# A nanobody against TsaE

The target was TsaE from Bacteroidota, a protein that helps make the tRNA modification threonylcarbamoyladenosine.

Target sequence, possibly a single domain: MQQQWLVENAEAIDHIAVELLAAANHNKKFAITGVMGAGKTTLIAAICRALKISDQVSSPTFAIVQEYGTEPPVFHFDLYRVKNTQELEDLGFEDYLESPSYIFIEWPEIIMEHLQQQGFKKINIQITAKNKRIINLER

Starting nanobody: QVQLVESGGGLVQAEGSLRLSCLVSGDISLLGLAGWYRQAPGKQREFVARINRADRTKYADSVRGRFTISKDNSKKTLYLQMGSLQPEDTAVYYCRLLYGDDYWGQGTQVTVSS

Predicted complex (target, then binder):
């Protein structure tokens, strides 16, 4: 199933995060696509607030993975700098996929087929011609 | 049924060392994200250390350089070697396994006296 939201203003992001979690129907694993500056990390932060996680959310571009919360833990990946799948194997990436935790992956393209096979839902953020944001939740 | 049982806690002087063990029993492998958490009186439970199947480790800043997490897959046992212990390390220590489900041990008390 697919659902779409238009981001009208900055305040709408928290409402959209709540609706996105409901639309995900208990799915905890998300691959997030969009160009640089589209708002991927901003959306992840809003989702973490909806999950009642107080940690400060920022993109783990250099660390590749960041953890927030403890019950439940959230794992936030940024694969922008990842050059090959061996780097992910060296991190033990599969253990995160097999965990019962929320997982958000920015820049997932290098492994998108594998993530889809693992049941990840795709979130895409588009910038429109009028410089607004459209958030899509796909199967 | 899966059980996680911690041992090795106790009373130790400041600057001392302890080694905690967590035995994982039941029909499960020690393959997921395995780790240690702690809870001091009146505080929230906090992350201490984690190890995965590739032996990649992560530590809380407060314990980095003093604590070492390890595992023995054949014994299904997770370890936490704690060195240079300080009174601030006093807490109940819990092991945790994140693999298919979220499993916790019942905890072991560590008390560091000055």
């Amino acid at each position: 199933m697919q659902q779409q939201w238009l981001v009208e203003n900055a305040e709408a992001i928290d409402h959209i995060a709540v609706e996105l979690l409901a639309a995900a129907n208990h799915n905890k694993k998300f691959a997030i696509t969009g160009v640089m500056g589209a708002g991927k990390t901003t959306l992840i932060a809003a989702i973490c607030r909806a999950l009642k996680i107080s940690d400060q959310v920022s993109s783990p571009t250099f660390a590749i993975v960041q953890e927030y919360g403890t019950e439940p833990p959230v794992f936030h990946f940024d694969l922008y700098r990842v050059k090959n799948t061996q780097e992910l194997e060296d991190l033990g990436f599969e253990d995160y996929l097999e965990s019962p935790s929320y997982i958000f992956i920015e820049w997932p393209e290098i492994i998108m087929e594998h993530l889809q096979q693992q049941g990840f839902k795709k979130i895409n953020i588009q910038i429109t011609a009028k410089n607004k944001r459209i958030i899509n939740l796909e199967r | 049924q899966v059980q996680l049982v911690e041992s090795g806690g106790g009373l130790v002087q400041a600057e001392g060392s302890l080694r905690l063990s967590c035995l994982v029993s039941g029909d499960i492998s020690l393959l997921g994200l395995a780790g240690w958490y702690r809870q001091a009186p009146g505080k929230q439970r906090e992350f201490v250390a984690r190890i995965n199947r590739a032996d990649r480790t992560k530590y809380a800043d407060s314990v980095r350089g003093r604590f070492t997490i390890s595992k023995d897959n054949s014994k299904k046992t997770l370890y936490l070697q704690m060195g240079s212990l300080q009174p601030e390390d006093t807490a109940v220590y819990y092991c945790r396994l994140l693999y298919g489900d979220d499993y916790w041990g019942q905890g072991t008390q560590v008390t560091v006296s000055s």

The site combined acidic residues (Glu67, Glu71, Asp95, Glu98) with nonpolar and aromatic ones (Pro73, Phe75, Leu91, Tyr96, Pro100). Nothing was measured: all structures and outcomes came from computation.

Numbering runs sequentially along each chain, without an antibody scheme. Every mutation was made in the nanobody, on the best design so far, called the template.

## Trial 1

Changing arginine 50 to phenylalanine, aspartate 101 to leucine and aspartate 102 to serine was strongly disfavored by the calculation. No reliable complex emerged. Arg50 in CDR2 had formed a salt bridge with target Glu67, while the CDR3 aspartates only grazed Pro100. Losing that bridge was a plausible but unisolated cause.

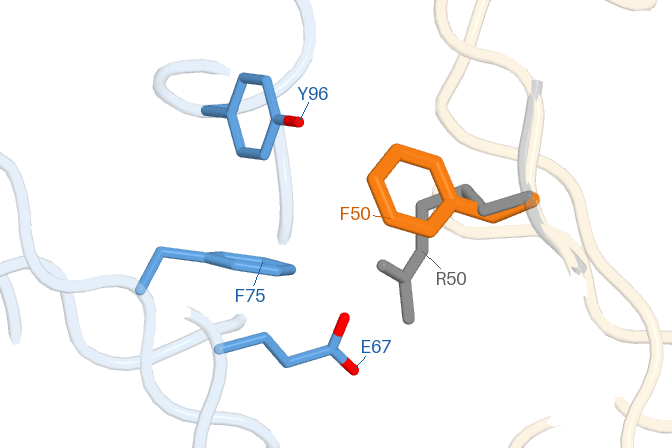
Phenylalanine 50 overlaid on the template's pose near target Glu67, Phe75 and Tyr96, with the old side chain gray, the new orange and the target blue. The close-ups each come from a single predicted structure, whose polar contacts are dashed; a bond that most other predictions lack is treated as absent in the text.

## Trial 2

Arginine 96 to valine, in CDR3, ranked better and became the template. The arginine had touched target Pro73 and hydrogen-bonded to the Thr70 backbone; valine made no lasting contact. Framework Tyr37 took over that bond, and the binder's Phe47 and Lys58 reached Thr70 and Glu67, suggesting that the gain came from neighbors resettling.

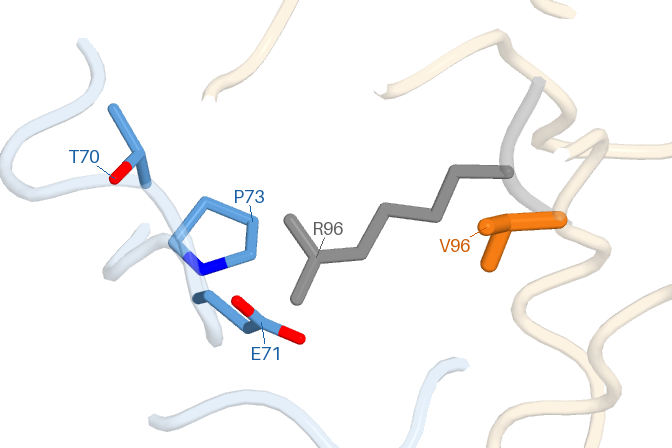
Arginine 96 to valine, beside target Thr70, Glu71 and Pro73.

## Trial 3

Glycine 32 to aspartate, leucine 33 to tyrosine, tyrosine 99 to phenylalanine and glycine 100 to methionine together ranked far worse. The model could not place this variant confidently. Leu33 in CDR1 had rested against target Phe75 and Tyr96, where tyrosine may have been too bulky, and Asp32 may have been repelled by target Asp95.

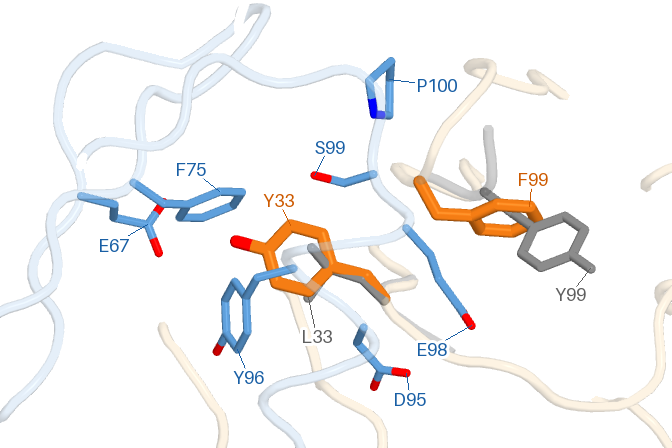
Tyrosine 33 and phenylalanine 99 overlaid on the template's pose near target Phe75, Tyr96 and Glu98.

## Trial 4

Glycine 100 to arginine was predicted to be helpful and was kept. Both residues made the same backbone-to-backbone hydrogen bond with target Glu98, so the contacts did not explain the gain. A positive charge may simply have suited the acidic surroundings.

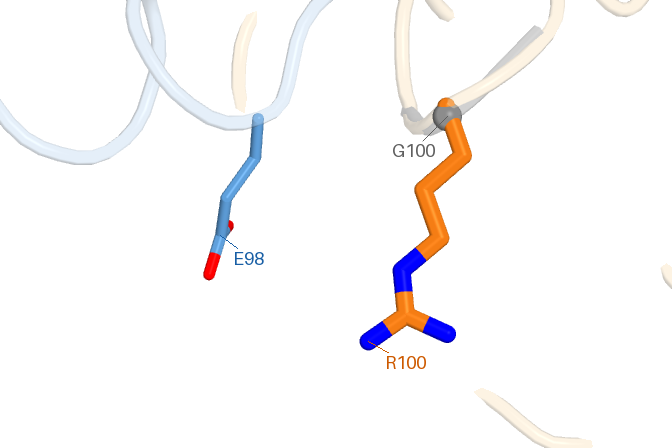
Glycine 100 to arginine, beside target Glu98.

## Trial 5

Arginine 56 to asparagine, in CDR2, was expected to hurt, and the template stood. Either side chain lay against target Leu91, though the binder's Arg50 lost touch with Pro73. The cause was unclear.

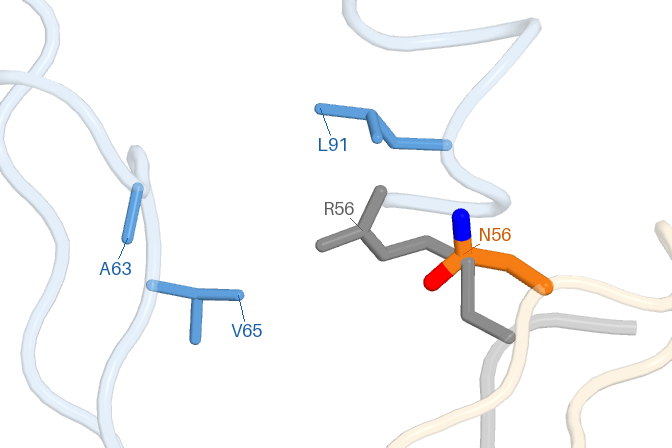
Arginine 56 to asparagine, near target Ala63, Val65 and Leu91.

## Trial 6

Aspartate 102 to phenylalanine was predicted to be harmless, but not helpful enough to keep. The aspartate had only brushed target Pro100, whereas the ring settled against Glu71 and Pro72. Added contact alone did not improve the ranking.

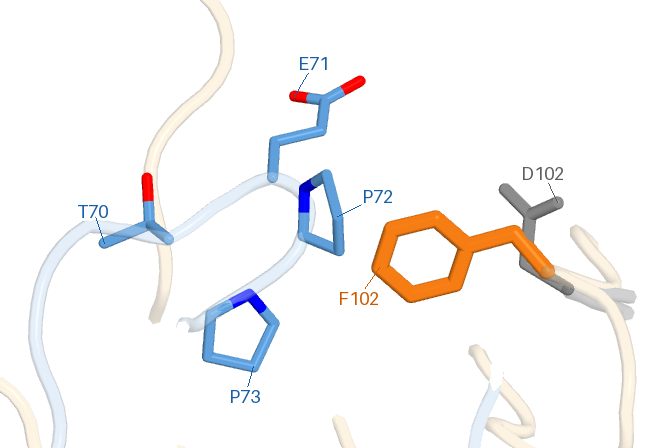
Aspartate 102 to phenylalanine, beside target Glu71, Pro72 and Pro73.

## Trial 7

With leucine 33 changed to glycine, the design ranked far worse. It had no dependable docking position. Glycine removed the side chain that covered target Phe75 and Tyr96, so this single mutation pointed to that hydrophobic contact as an anchor.

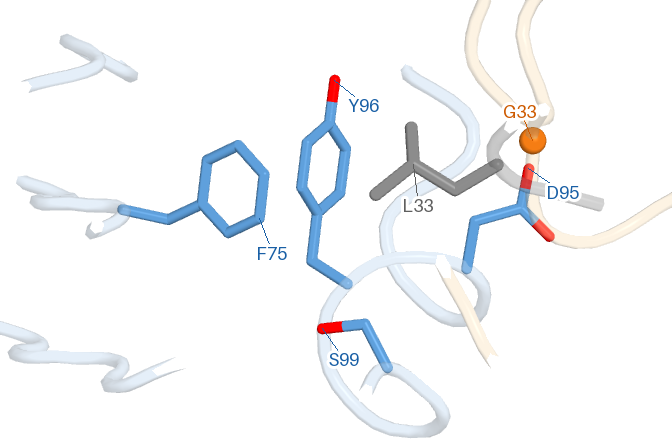
Leucine 33 to glycine, overlaid on the template's pose near target Phe75 and Tyr96.

## Trial 8

The calculation favored combining asparagine 52 to threonine, arginine 56 to asparagine, lysine 58 to alanine and aspartate 102 to phenylalanine. All four entered the template.

Asn52 in CDR2 had hydrogen-bonded to target Tyr96 and the Leu91 backbone; threonine nestled against Gly92 and Tyr96. Ala58 gave up the lysine's contact with Glu67, which the binder's Tyr37 and Phe47 now engaged in place of Thr70, and Arg50 gained a hydrogen bond to target Tyr96. Since Asn56 alone had ranked worse and Phe102 alone had been neutral, the benefit probably involved position 52, position 58 or the combination.

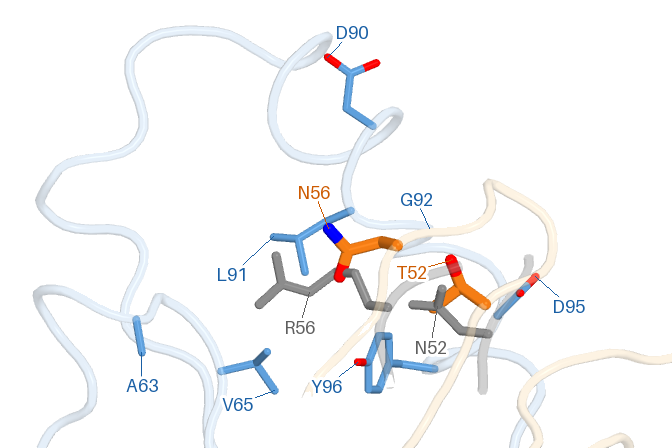
Asparagine 52 to threonine and arginine 56 to asparagine, near target Leu91, Gly92 and Tyr96.

## Trial 9

Arginine 50 to asparagine, threonine 52 to valine, aspartate 101 to valine and phenylalanine 102 to leucine were predicted to be very harmful as a set. The nanobody docked differently, with Asn50 bonding to target Arg81 and the Phe62 and Ala63 backbone, Val52 meeting Glu87 and Leu102 meeting Glu67. As in trial 1, the pose was lost in a variant lacking the salt bridge from Arg50 to Glu67, though other mutations again shared suspicion.

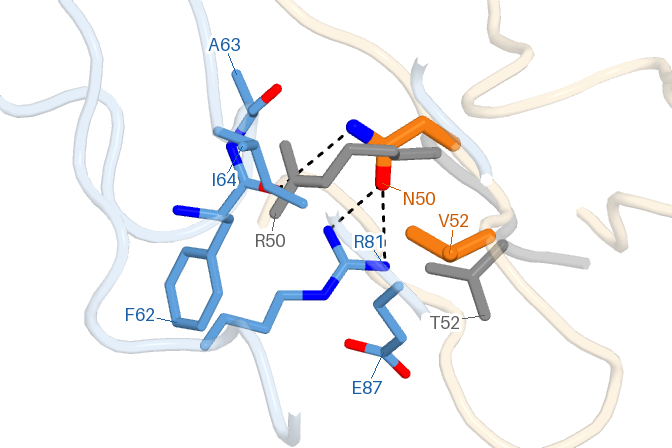
Arginine 50 to asparagine and threonine 52 to valine, with the old binder overlaid on the new pose near target Phe62, Arg81 and Glu87.

## Trial 10

Valine 96 to arginine, arginine 100 to glycine and aspartate 101 to threonine ranked better and formed the next template. Two of these undid earlier gains. Arg96 now made a salt bridge with target Glu67, which it had not done at the start, perhaps because Lys58 no longer occupied that acid. Position 100 lost its backbone bond to Glu98, Thr101 scarcely met the target, and Phe102 reached Pro73. No mutation could be credited separately.

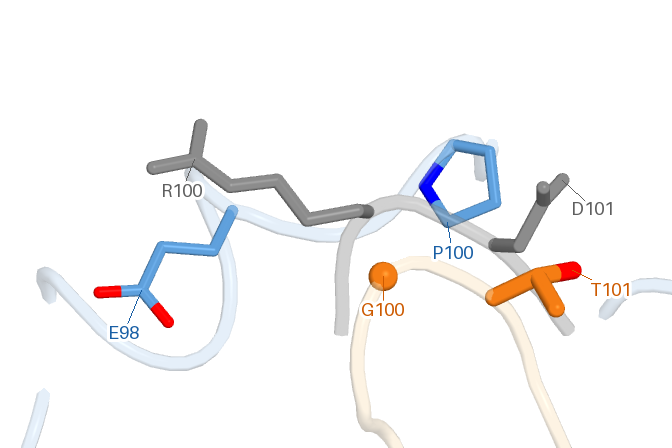
Arginine 100 to glycine and aspartate 101 to threonine, near target Glu98 and Pro100.

## Trial 11

Arginine 96 to histidine ranked far worse. Histidine, shorter and mostly uncharged, leaned on target Pro73 instead of pairing with Glu67, and the binder's Arg50 lost its hydrogen bond to Tyr96. This template seemed to depend on a salt bridge that earlier ones had managed without.

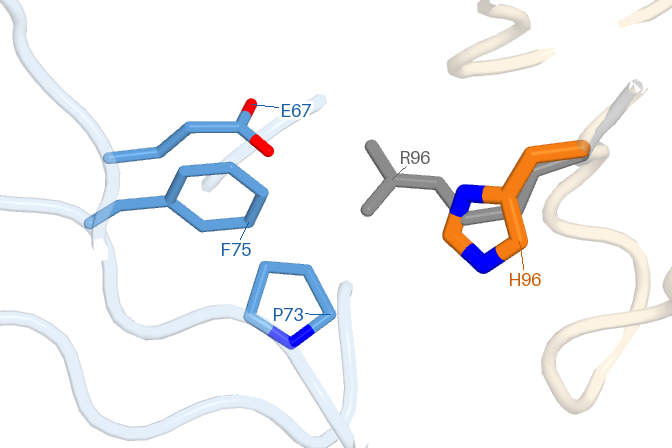
Arginine 96 to histidine, near target Glu67, Pro73 and Phe75.

## Trial 12

Leucine 33 to arginine was expected to hurt badly. No trustworthy arrangement was found. A long, charged side chain was probably a poor substitute for leucine against the rings of target Phe75 and Tyr96, despite the acids nearby.

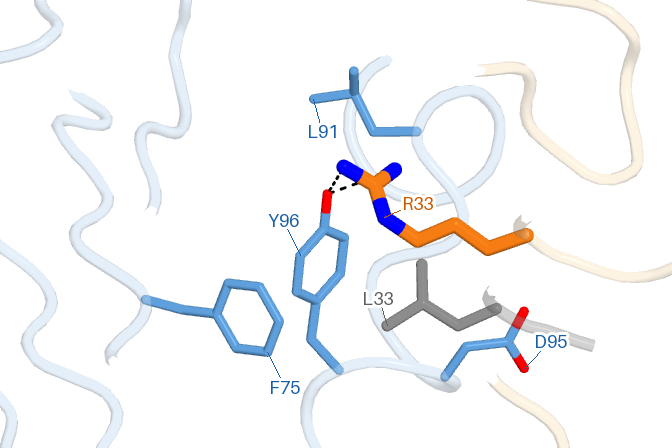
Leucine 33 to arginine, near target Phe75, Asp95 and Tyr96.

## Trial 13

The calculation strongly disfavored arginine 53 to asparagine. This CDR2 arginine had formed salt bridges with target Asp95 and Glu98, plus a backbone hydrogen bond to Asp95. Asparagine held no stable contact, presumably lacking both the reach and the charge.

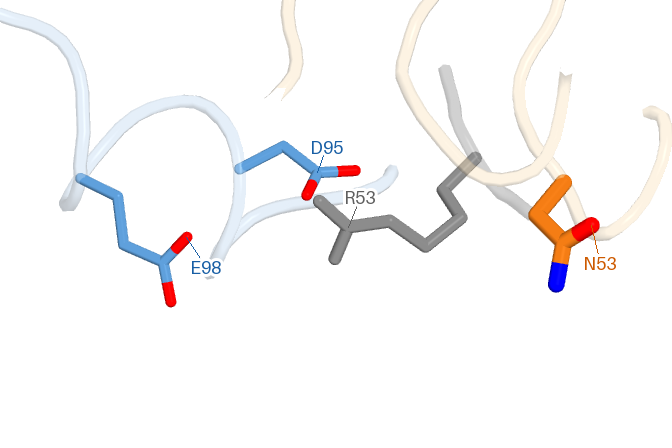
Arginine 53 to asparagine, beside target Asp95 and Glu98.

## Trial 14

A variant carrying threonine 52 to lysine, asparagine 56 to glutamine, leucine 98 to tyrosine and glycine 100 to asparagine ranked far worse. Its placement was uncertain. In the template, Thr52 fitted against target Gly92 and Tyr96 and bonded to the Leu91 backbone, while Leu98 in CDR3 lay along Glu98 and Ser99. Larger residues may have crowded either spot.

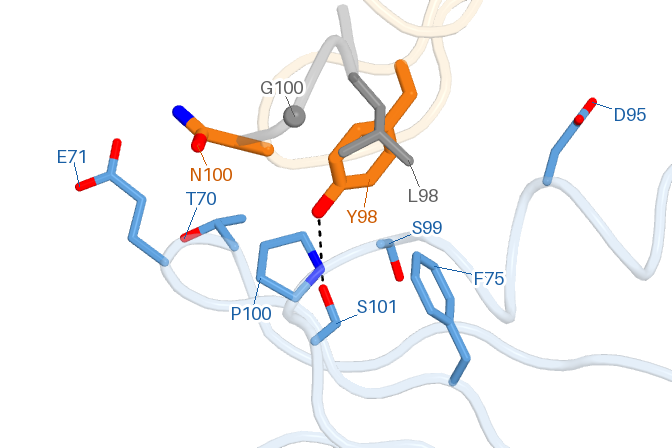
Leucine 98 to tyrosine and glycine 100 to asparagine, near target Phe75, Ser99 and Pro100.

## Trial 15

Threonine 52 to isoleucine, asparagine 56 to serine and phenylalanine 102 to aspartate were together predicted to be very harmful. The model settled on no convincing complex. Isoleucine lacked the threonine's hydroxyl, and aspartate removed a ring that by now lay among target Pro73, Phe75, Ser99 and Pro100. Either loss could have mattered.

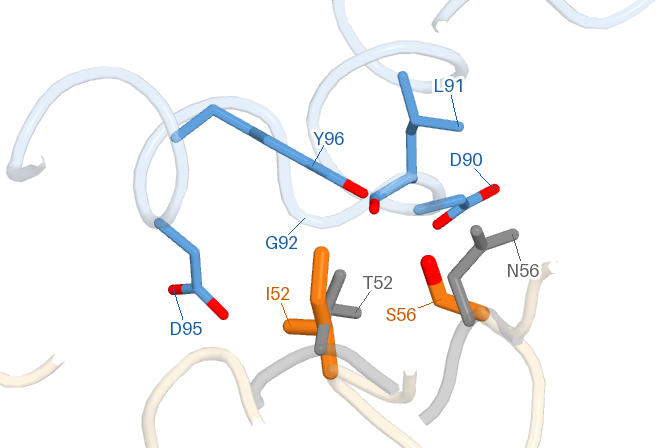
Isoleucine 52 and serine 56 overlaid on the template's pose near target Leu91, Gly92 and Tyr96.

## Trial 16

Threonine 52 to asparagine, restoring the original residue, ranked far worse. Asparagine touched target Leu91 but lost the hydrogen bond to its backbone and the fit against Gly92 and Tyr96. The binder's Arg50 also let go of Tyr96. Threonine's compact, polar shape apparently supported both positions in this template.

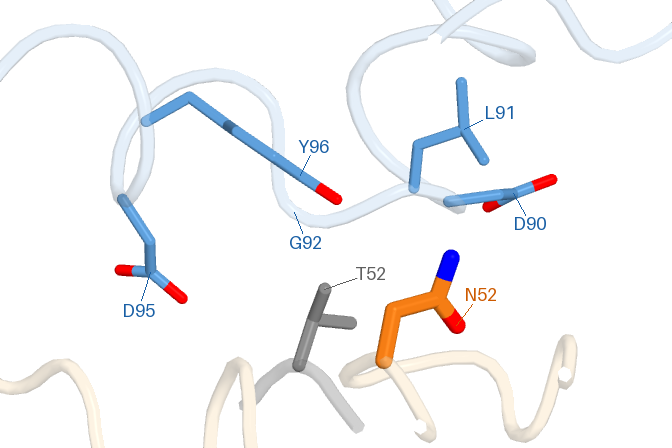
Threonine 52 to asparagine, near target Leu91, Gly92 and Tyr96.

## What the predictions favored

The template from trial 10 was the best design, ranking far better than the start with a confidently modelled interface. Its net changes were Thr52, Asn56, Ala58, Thr101 and Phe102.

Final sequence: QVQLVESGGGLVQAEGSLRLSCLVSGDISLLGLAGWYRQAPGKQREFVARITRADNTAYADSVRGRFTISKDNSKKTLYLQMGSLQPEDTAVYYCRLLYGTFYWGQGTQVTVSS

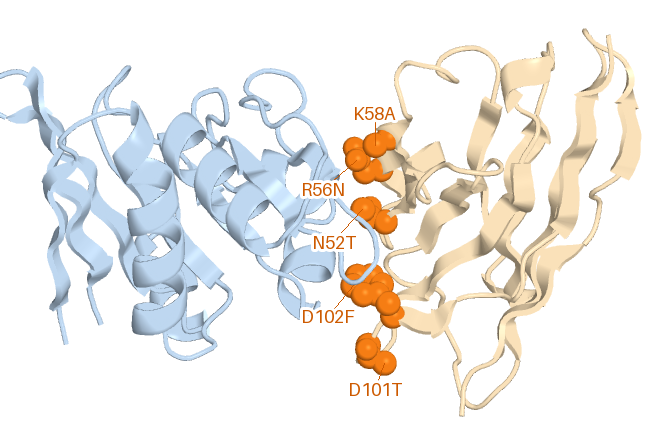
The final complex, with the target pale blue, the nanobody pale orange and side chains that differ from the start as orange spheres.

The predictions favored a hydrophobic center flanked by positive charges. At the center, the binder's Leu33 covered target Phe75 and Tyr96, with Phe102 on the neighboring proline-rich surface and a small, polar Thr52 against Leu91, Gly92 and Tyr96. Around it, Arg53 paired with target Asp95 and Glu98, and Arg50 and Arg96 with Glu67. Framework Tyr37 and Arg45 added polar contacts to Glu67 and Glu71.

The clearest changes to avoid were glycine or arginine at position 33, asparagine at 53 and, in the final setting, asparagine at 52 or histidine at 96. Replacing Arg50 was disfavored too, though only tested alongside other mutations. Preferences at positions 96 and 102 appeared to depend on their neighbors, so both would merit retesting whenever the surrounding residues change.